Designing a minibinder against a Spo0A homolog

The target is a Stage 0 sporulation protein A (Spo0A) homolog from the Terrabacteria group, possibly just part of the full protein. The site spans two helices and an adjoining loop, and the binder is a 64-residue, two-helix design. Structures and outcomes are all computed rather than measured, so read every effect on binding as a prediction.

Target sequence: MQYTILIVDDEPDLVRMLSDHFSMLGYLTLTAGNYDEAVRQAERLPDLIVLDVSMPGKDGLEVCRAIRDFVPCPILFLTARVEDADKLRGFAAGGDDYVAKPFSIDELEARVAAHIRRETRAQRATRVHFSGDVTIDYGARAVFVRGEPLPLAKKEFEIVEFLSNHRGQVFDKERIYERLWGYESEGSSAVVAEHIKRIRSKLEKAGADRQIETIWGVGYRWKR

Starting binder: RPRFSPAEMIAILERLIAFYARLLRRHRNEARRNGPDPETRRAIAIYGYTLASLKRRRRAVLAR

Predicted structure:
Amino acid sequence: MQYTILIVDDEPDLVRMLSDHFSMLGYLTLTAGNYDEAVRQAERLPDLIVLDVSMPGKDGLEVCRAIRDFVPCPILFLTARVEDADKLRGFAAGGDDYVAKPFSIDELEARVAAHIRRETRAQRATRVHFSGDVTIDYGARAVFVRGEPLPLAKKEFEIVEFLSNHRGQVFDKERIYERLWGYESEGSSAVVAEHIKRIRSKLEKAGADRQIETIWGVGYRWKR
Amino acid sequence: RPRFSPAEMIAILERLIAFYARLLRRHRNEARRNGPDPETRRAIAIYGYTLASLKRRRRAVLAR
């Protein structure tokens, strides 16, 4: 079955880029550059709508209000600011989602696919996290600093993955060691501190801001 | 609906790469001039990652 995506954004180059991308992936695409076009195209009942919130004139929230009652498909909102997500909750149905601008085409692609197939994120580890200068691609098991690859050893990436998936939570060396080396390992939790030192050194040499914090007497956390 | 040839897919990927490369250059230049703020840092990270990802996709198509 072939799915139709309606793309609504007032930037023509962005609309063309997204349309080309999703068409290459096998979707049918409909496009709209303004409110009137968006409402008209929505009448064709696409399987998903990518909807820019910030458009001149009548914005994406007004589009959503106009079409919500007759369009049963998920709406994926593109928003310029994370704080606008709270406003979107007042308009969103249970299956809707949002992506902040600027966005990675890989992130948008993954969310579109998940909503169309009604699959959970757990069955695919392609999630990407952006933390200041650092980008973590959990699916590719790779880290980037300001867009450039940062080589990490296997255990170094596993520590980054674990801490960044529990941002702001503090873990002592023993807890980290047990989680990543296992309960039956005969080594010492001191190896955790050595790995974190190597991770910090690599991030610093790449010019990244501080990501892993030491909470003296307690443990380590990925910054909030 | 027509399937895209490898040449057509390369053309699309090159437009995507050019789009993100332009954005990355613009934000890197802004950071050099004015010092990076959190939003500029985030944009640079996202555009750089995306650009690298698109180049990998292009290589995969070329290898066919």

Binder helix 1 begins against the target helix running from D13 to L25. Helix 2 crosses the target's P102–S104 loop and the following helix, which carries I105, D106 and E109. Below, residues are the binder's unless labeled as the target's. Each mutant is built on and compared with the current lead, initially the starting binder.

1. L16I/I46V. L16 lies against target M17 and H21, while I46 covers target P102, F103, S104 and F130. The mutant ranks far better and becomes the current lead. I16 adds contact with target D20, V46 keeps the same partners, and Y20 gains a hydrogen bond to the target I105 backbone, though Y49 stops packing against target D106. Trimming position 46 may let the helices settle closer, but either mutation could be responsible.

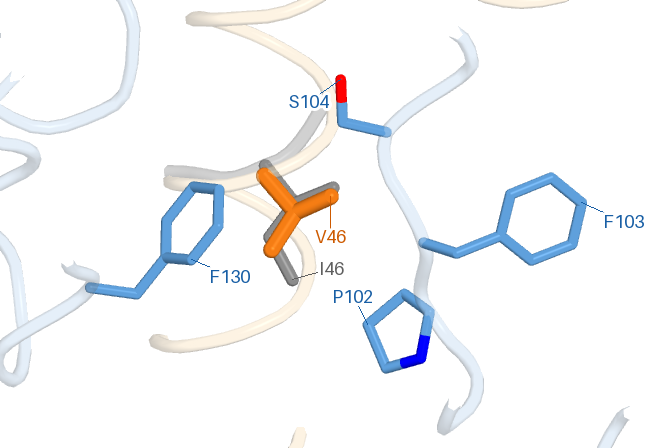
I46V beside target P102, F103, S104 and F130, with the old side chain gray, the new one orange and target residues blue. Each close-up shows one of several predicted models, with close polar atoms joined by dashes; the discussion ignores those that don't recur across predictions.

2. I12L/V46Y/L54M/R56K. I12 rests on target D20 and M24, V46 sits on the target loop, L54 grazes target I105, and R56 has no consistent partner. This one is far inferior by the score, and its placement on the target is uncertain. Crowding the loop with tyrosine is a plausible cause among the four.

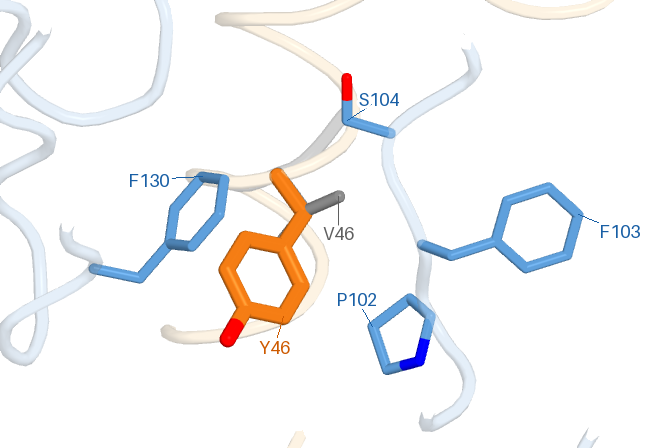
V46Y, laid onto the earlier design's pose, with target P102, F103, S104 and F130.

3. I16L/R41F. I16 contacts target M17, D20 and H21, while R41 only brushes target G132, D133 and D209. The pair is predicted to be deleterious. L16 loses target D20, and new contacts from F41 to target R146 and A45 to target D133 apparently do not compensate. Isoleucine's branching may fit position 16 better, although R41F confounds the comparison.

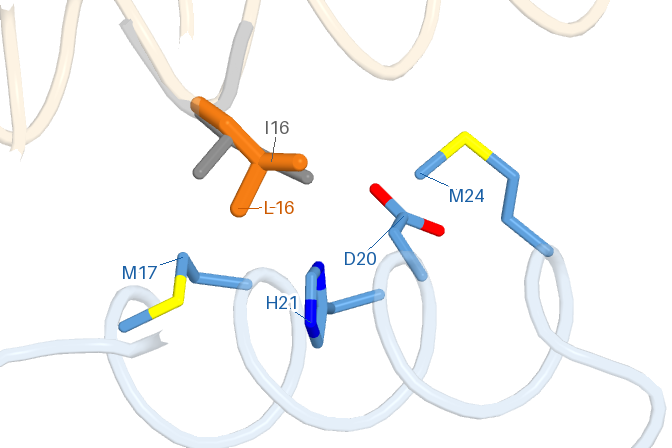
I16L with target M17, D20, H21 and M24.

4. A43W/T50I. A43 touches target P102. T50 hydrogen-bonds to target S104 and lies against it and target I105. The result ranks far worse, with no reliable binding geometry. Isoleucine cannot replace the hydroxyl's hydrogen bond, and tryptophan may be too large for its spot.

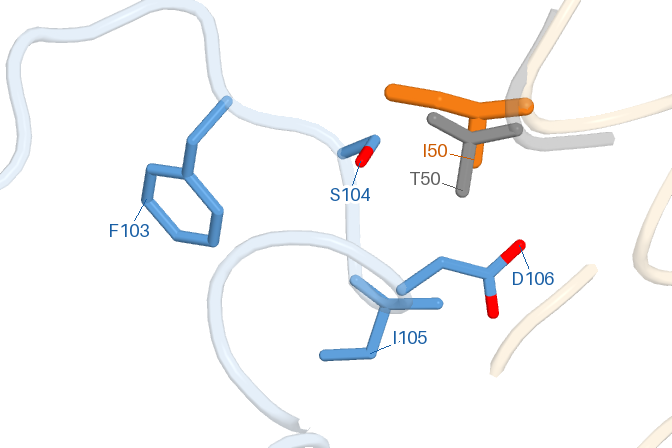
T50I with target F103, S104, I105 and D106.

5. R42L/T50N. R42 makes only glancing contact with target P102, and T50 has its hydrogen bond to target S104. The mutant ranks better and takes over as the current lead. L42 packs against the proline, and N50 hydrogen-bonds to the backbone of target F103 and I105. Y49 gains a hydrogen bond to target D106, while Y20 gives up its bonds to those two backbone positions and its packing on target I105. An amide can both donate and accept hydrogen bonds, which probably suits this exposed backbone, though L42 may contribute too.

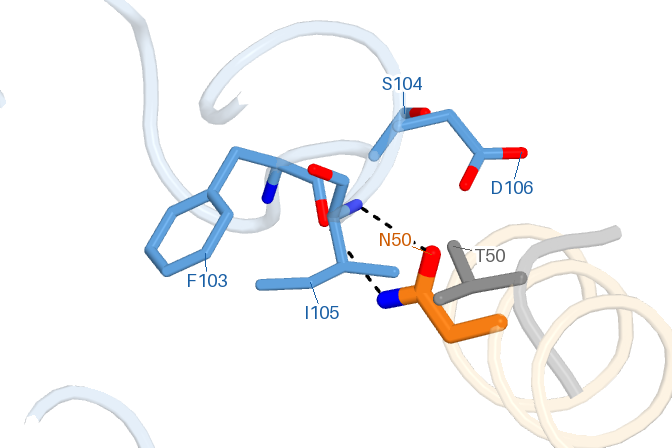
T50N with target F103, S104, I105 and D106.

6. L13Y/R57H. L13 sits on target M24, and R57 forms salt bridges with target D106 and E109. The prediction is strongly deleterious. Y13 still contacts the methionine, but H57 hardly reaches the aspartate. Histidine is shorter and mostly uncharged, so the lost salt bridges are the likeliest explanation.

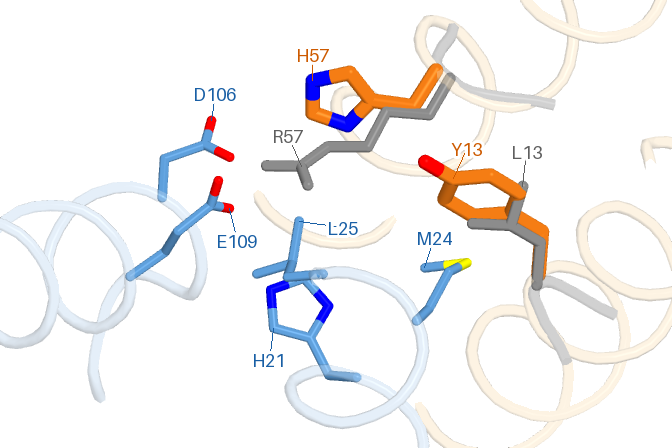
R57H and L13Y with target H21, M24, L25, D106 and E109.

7. Y20V/V46M. Y20 lies on target M17, and V46 on target P102 and F103. This combination ranks far worse and yields no trustworthy pose. Valine may leave a gap where the ring was, while methionine may be too long to fit against the loop.

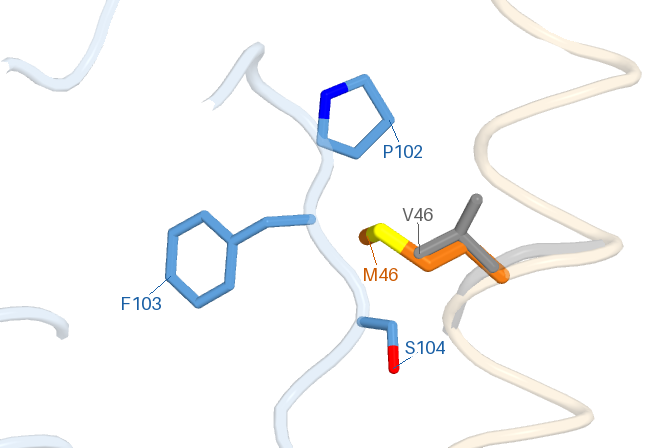
V46M, laid onto the earlier design's pose, with target P102, F103 and S104.

8. F4P/I12M. F4, in the N-terminal loop, touches target S23 and M24, and I12 touches target D20 and M24. The outcome is predicted to be neutral, so the current lead stays. P4 loses target S23, M12 picks it up, and the R1 backbone hydrogen-bonds to target Q2. This edge of the interface seems to tolerate redistributed contacts.

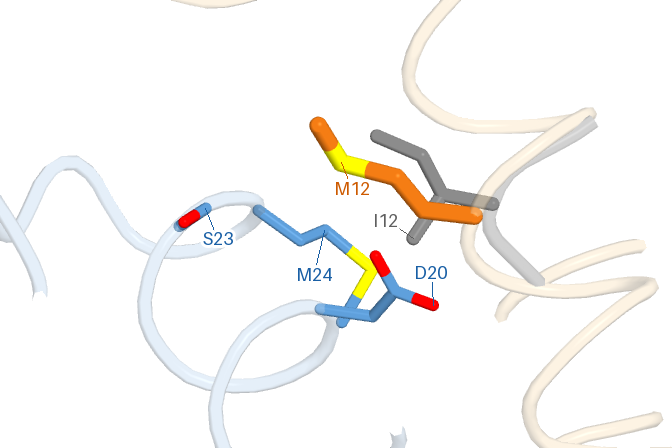
I12M with target D20, S23 and M24.

9. L42K/L54M. L42 rests against target P102, and L54 just grazes target H21. The ranking is essentially unchanged, and neither mutation is kept. K42 has little contact with the proline, whereas M54 now packs against the histidine. The effects may cancel, or both may be small.

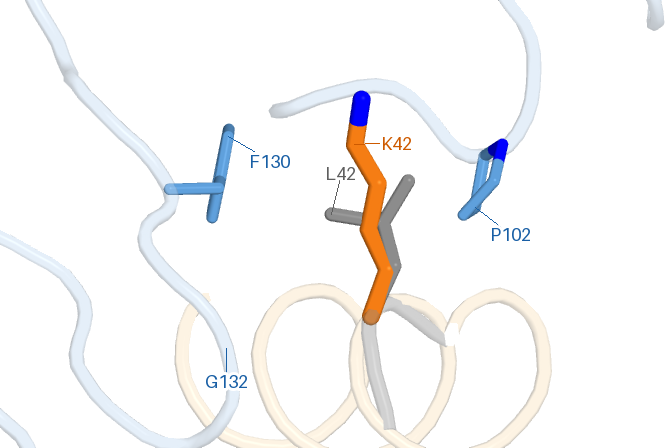
L42K, with the old binder laid onto the new pose, beside target P102, F130 and G132.

10. Y20F/A43N. Y20 contacts target M17, and A43 is only lightly in touch with target P102. The mutant is superior by the score and is the new current lead. Both positions keep the same contacts, which leaves the gain unexplained. Conceivably the tyrosine hydroxyl is a burden now that N50 has taken its backbone partners.

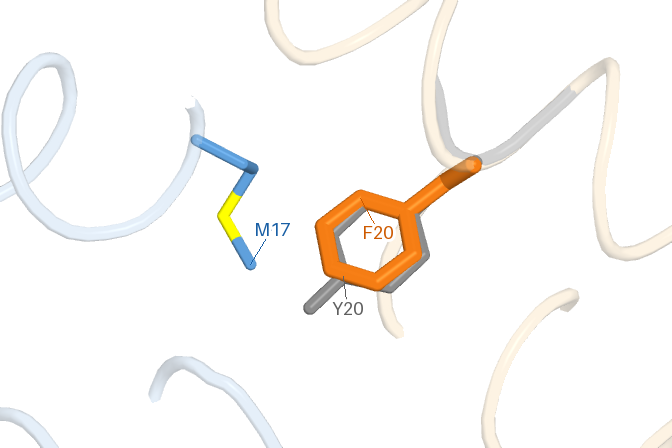
Y20F, with the old binder laid onto the new pose, beside target M17.

11. F4H/Y47N/Y49E/L54M. F4 lies on target S23 and M24, Y47 on target P102, and L54 at the fringe of target H21. Y49 touches target S104, V128, T135, D137 and F144, with hydrogen bonds to target D106 and D137. The set is predicted to be beneficial, and all four carry forward. H4 hydrogen-bonds to the side chain and backbone of target S23, M54 packs against target H21, and N43 settles onto target P102. N47 keeps little contact and E49 has no steady partner, so even Y49's extensive contacts appear dispensable here. No single mutation can be credited.

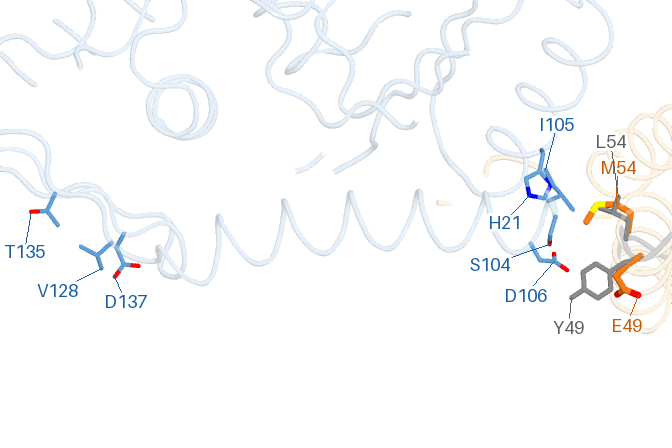
Y49E and L54M with target H21, S104, I105, D106, V128, T135 and D137.

12. R3H/L13I/R15Y/N50R. R3 brushes target Q2, L13 contacts target M24, R15 forms a salt bridge with target D20, and N50 bonds to the target backbone. The mutant ranks far worse and cannot be placed with confidence. Removing the salt bridge and forcing a long arginine into the asparagine's space are both plausible causes.

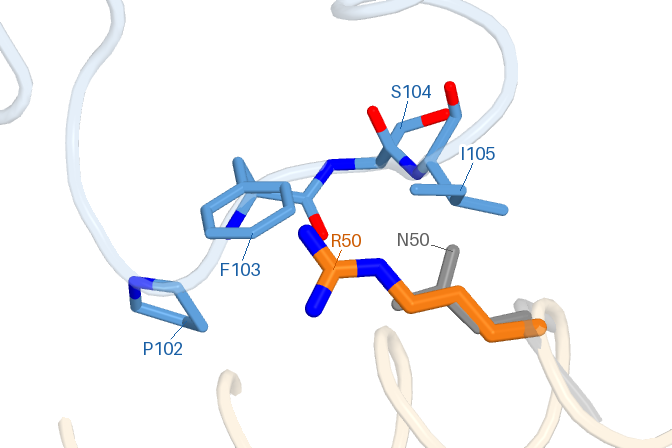
N50R, laid onto the earlier design's pose, with target P102, F103, S104 and I105.

13. H4I/F19P/N43Y/M54D. H4 bonds to target S23, F19 covers target D13, L14 and M17, N43 touches target P102, and M54 meets target H21. Together these are predicted to be strongly deleterious, leaving the pose unresolved. Proline probably disrupts helix 1 as well as removing a ring, and D54 would bring negative charge near target D106.

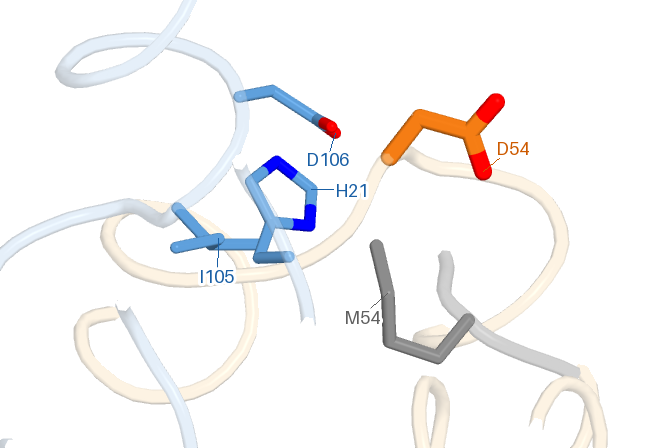
M54D, laid onto the earlier design's pose, with target H21, I105 and D106.

14. N43M/N50T. N43 sits on target P102, while N50 hydrogen-bonds to the backbone of target F103 and I105. The pair is far inferior by the score. M43 keeps the proline contact and V46 adds target S104, but T50 merely packs against target I105. Threonine also lacks its earlier bond to target S104, so the missing hydrogen bonds probably explain the drop.

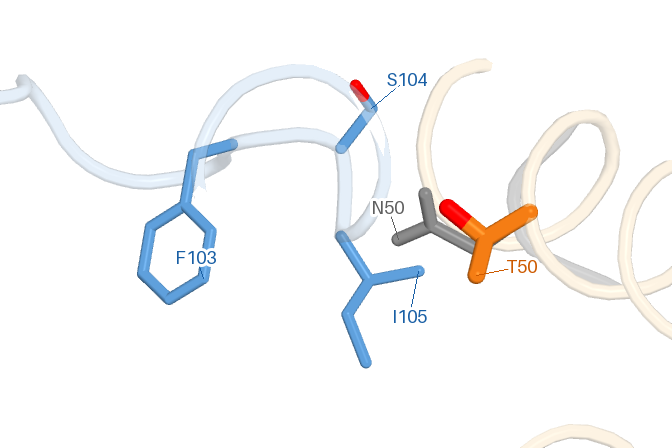
N50T with target F103, S104 and I105.

15. F19Y/N43Y. F19 lies across target D13, L14 and M17, and N43 against target P102. The mutant ranks about level with the current lead, which is retained. Both tyrosines preserve those contacts. Position 19 seems to accept either ring, and position 43 evidently has room for some bulk.

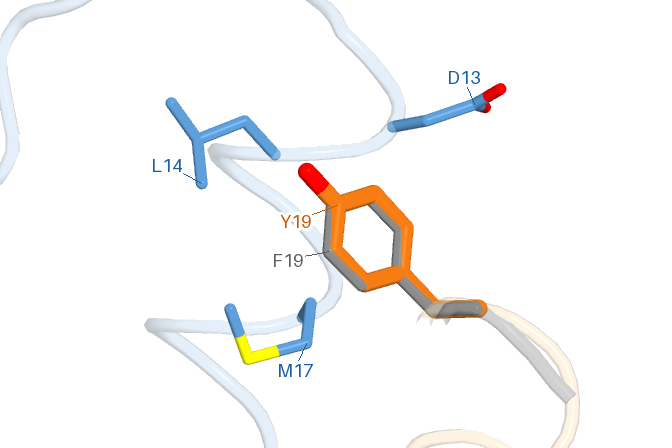
F19Y with target D13, L14 and M17.

16. N43W/V46L/N50Y/R57N. N43 and V46 rest on the target loop, N50 bonds to the target backbone, and R57 pairs with target D106 and E109. This ranks far worse, with no dependable pose. Three larger side chains may crowd the loop while N57 removes the positive charge, and these effects cannot be separated.

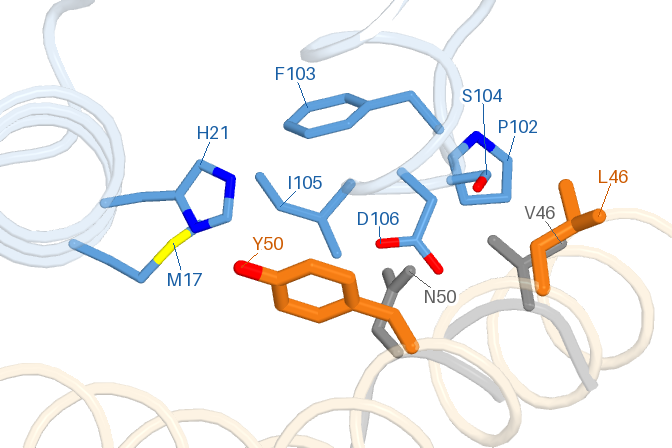
N50Y and V46L, laid onto the earlier design's pose, with target M17, H21, P102, F103, S104, I105 and D106.

17. L42M/N50A. L42 contacts target P102, and N50 holds the backbone of target F103 and I105. The mutant ranks worse. M42 retains the proline contact, but A50 only skims target I105. Alanine has no side-chain hydrogen bonds to offer, which again points to the amide.

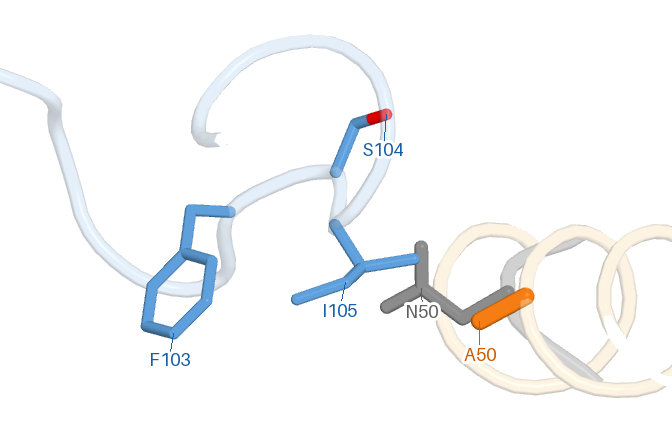
N50A with target F103, S104 and I105.

The best design overall is mutant 11, which carries F4H/L16I/Y20F/R42L/A43N/I46V/Y47N/Y49E/T50N/L54M. It ranks far better than the start, and its interface is predicted with confidence.

Final binder: RPRHSPAEMIAILERIIAFFARLLRRHRNEARRNGPDPETRLNIAVNGENLASMKRRRRAVLAR

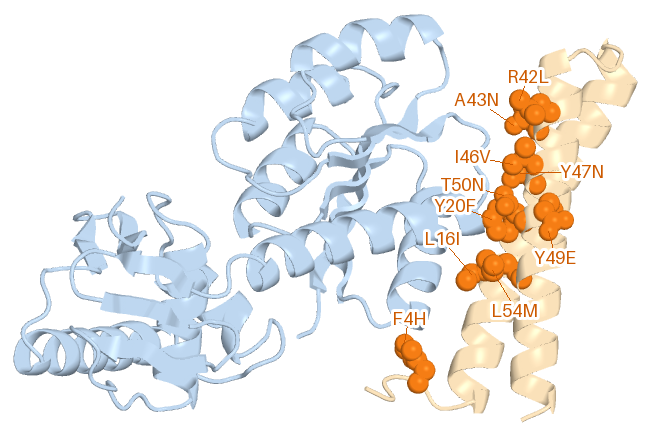
The final complex, with the target pale blue, the binder pale orange and side chains that differ from the start shown as orange spheres.

So what does this target want? Since every mutant combines changes, these preferences are inferences. On helix 1, the predictions favor a nonpolar face over target M17, H21 and M24, made of M9, I12, L13, I16 and aromatic rings at 19 and 20. R15 supplies a salt bridge to target D20, and H4 adds hydrogen bonds to target S23 at the edge.

On helix 2, they favor a compact valine at 46 against target P102 and F103, asparagine at 50 for the exposed target backbone, and arginine at 57 for target D106 and E109. S53 hydrogen-bonds to target D106, and M54 reaches target H21. Positions 42 and 43 look more forgiving, and the tyrosines at 47 and 49 appear replaceable. The predictions argue against long or bulky side chains at 46, replacing N50, removing the charge at 57, or putting proline inside helix 1.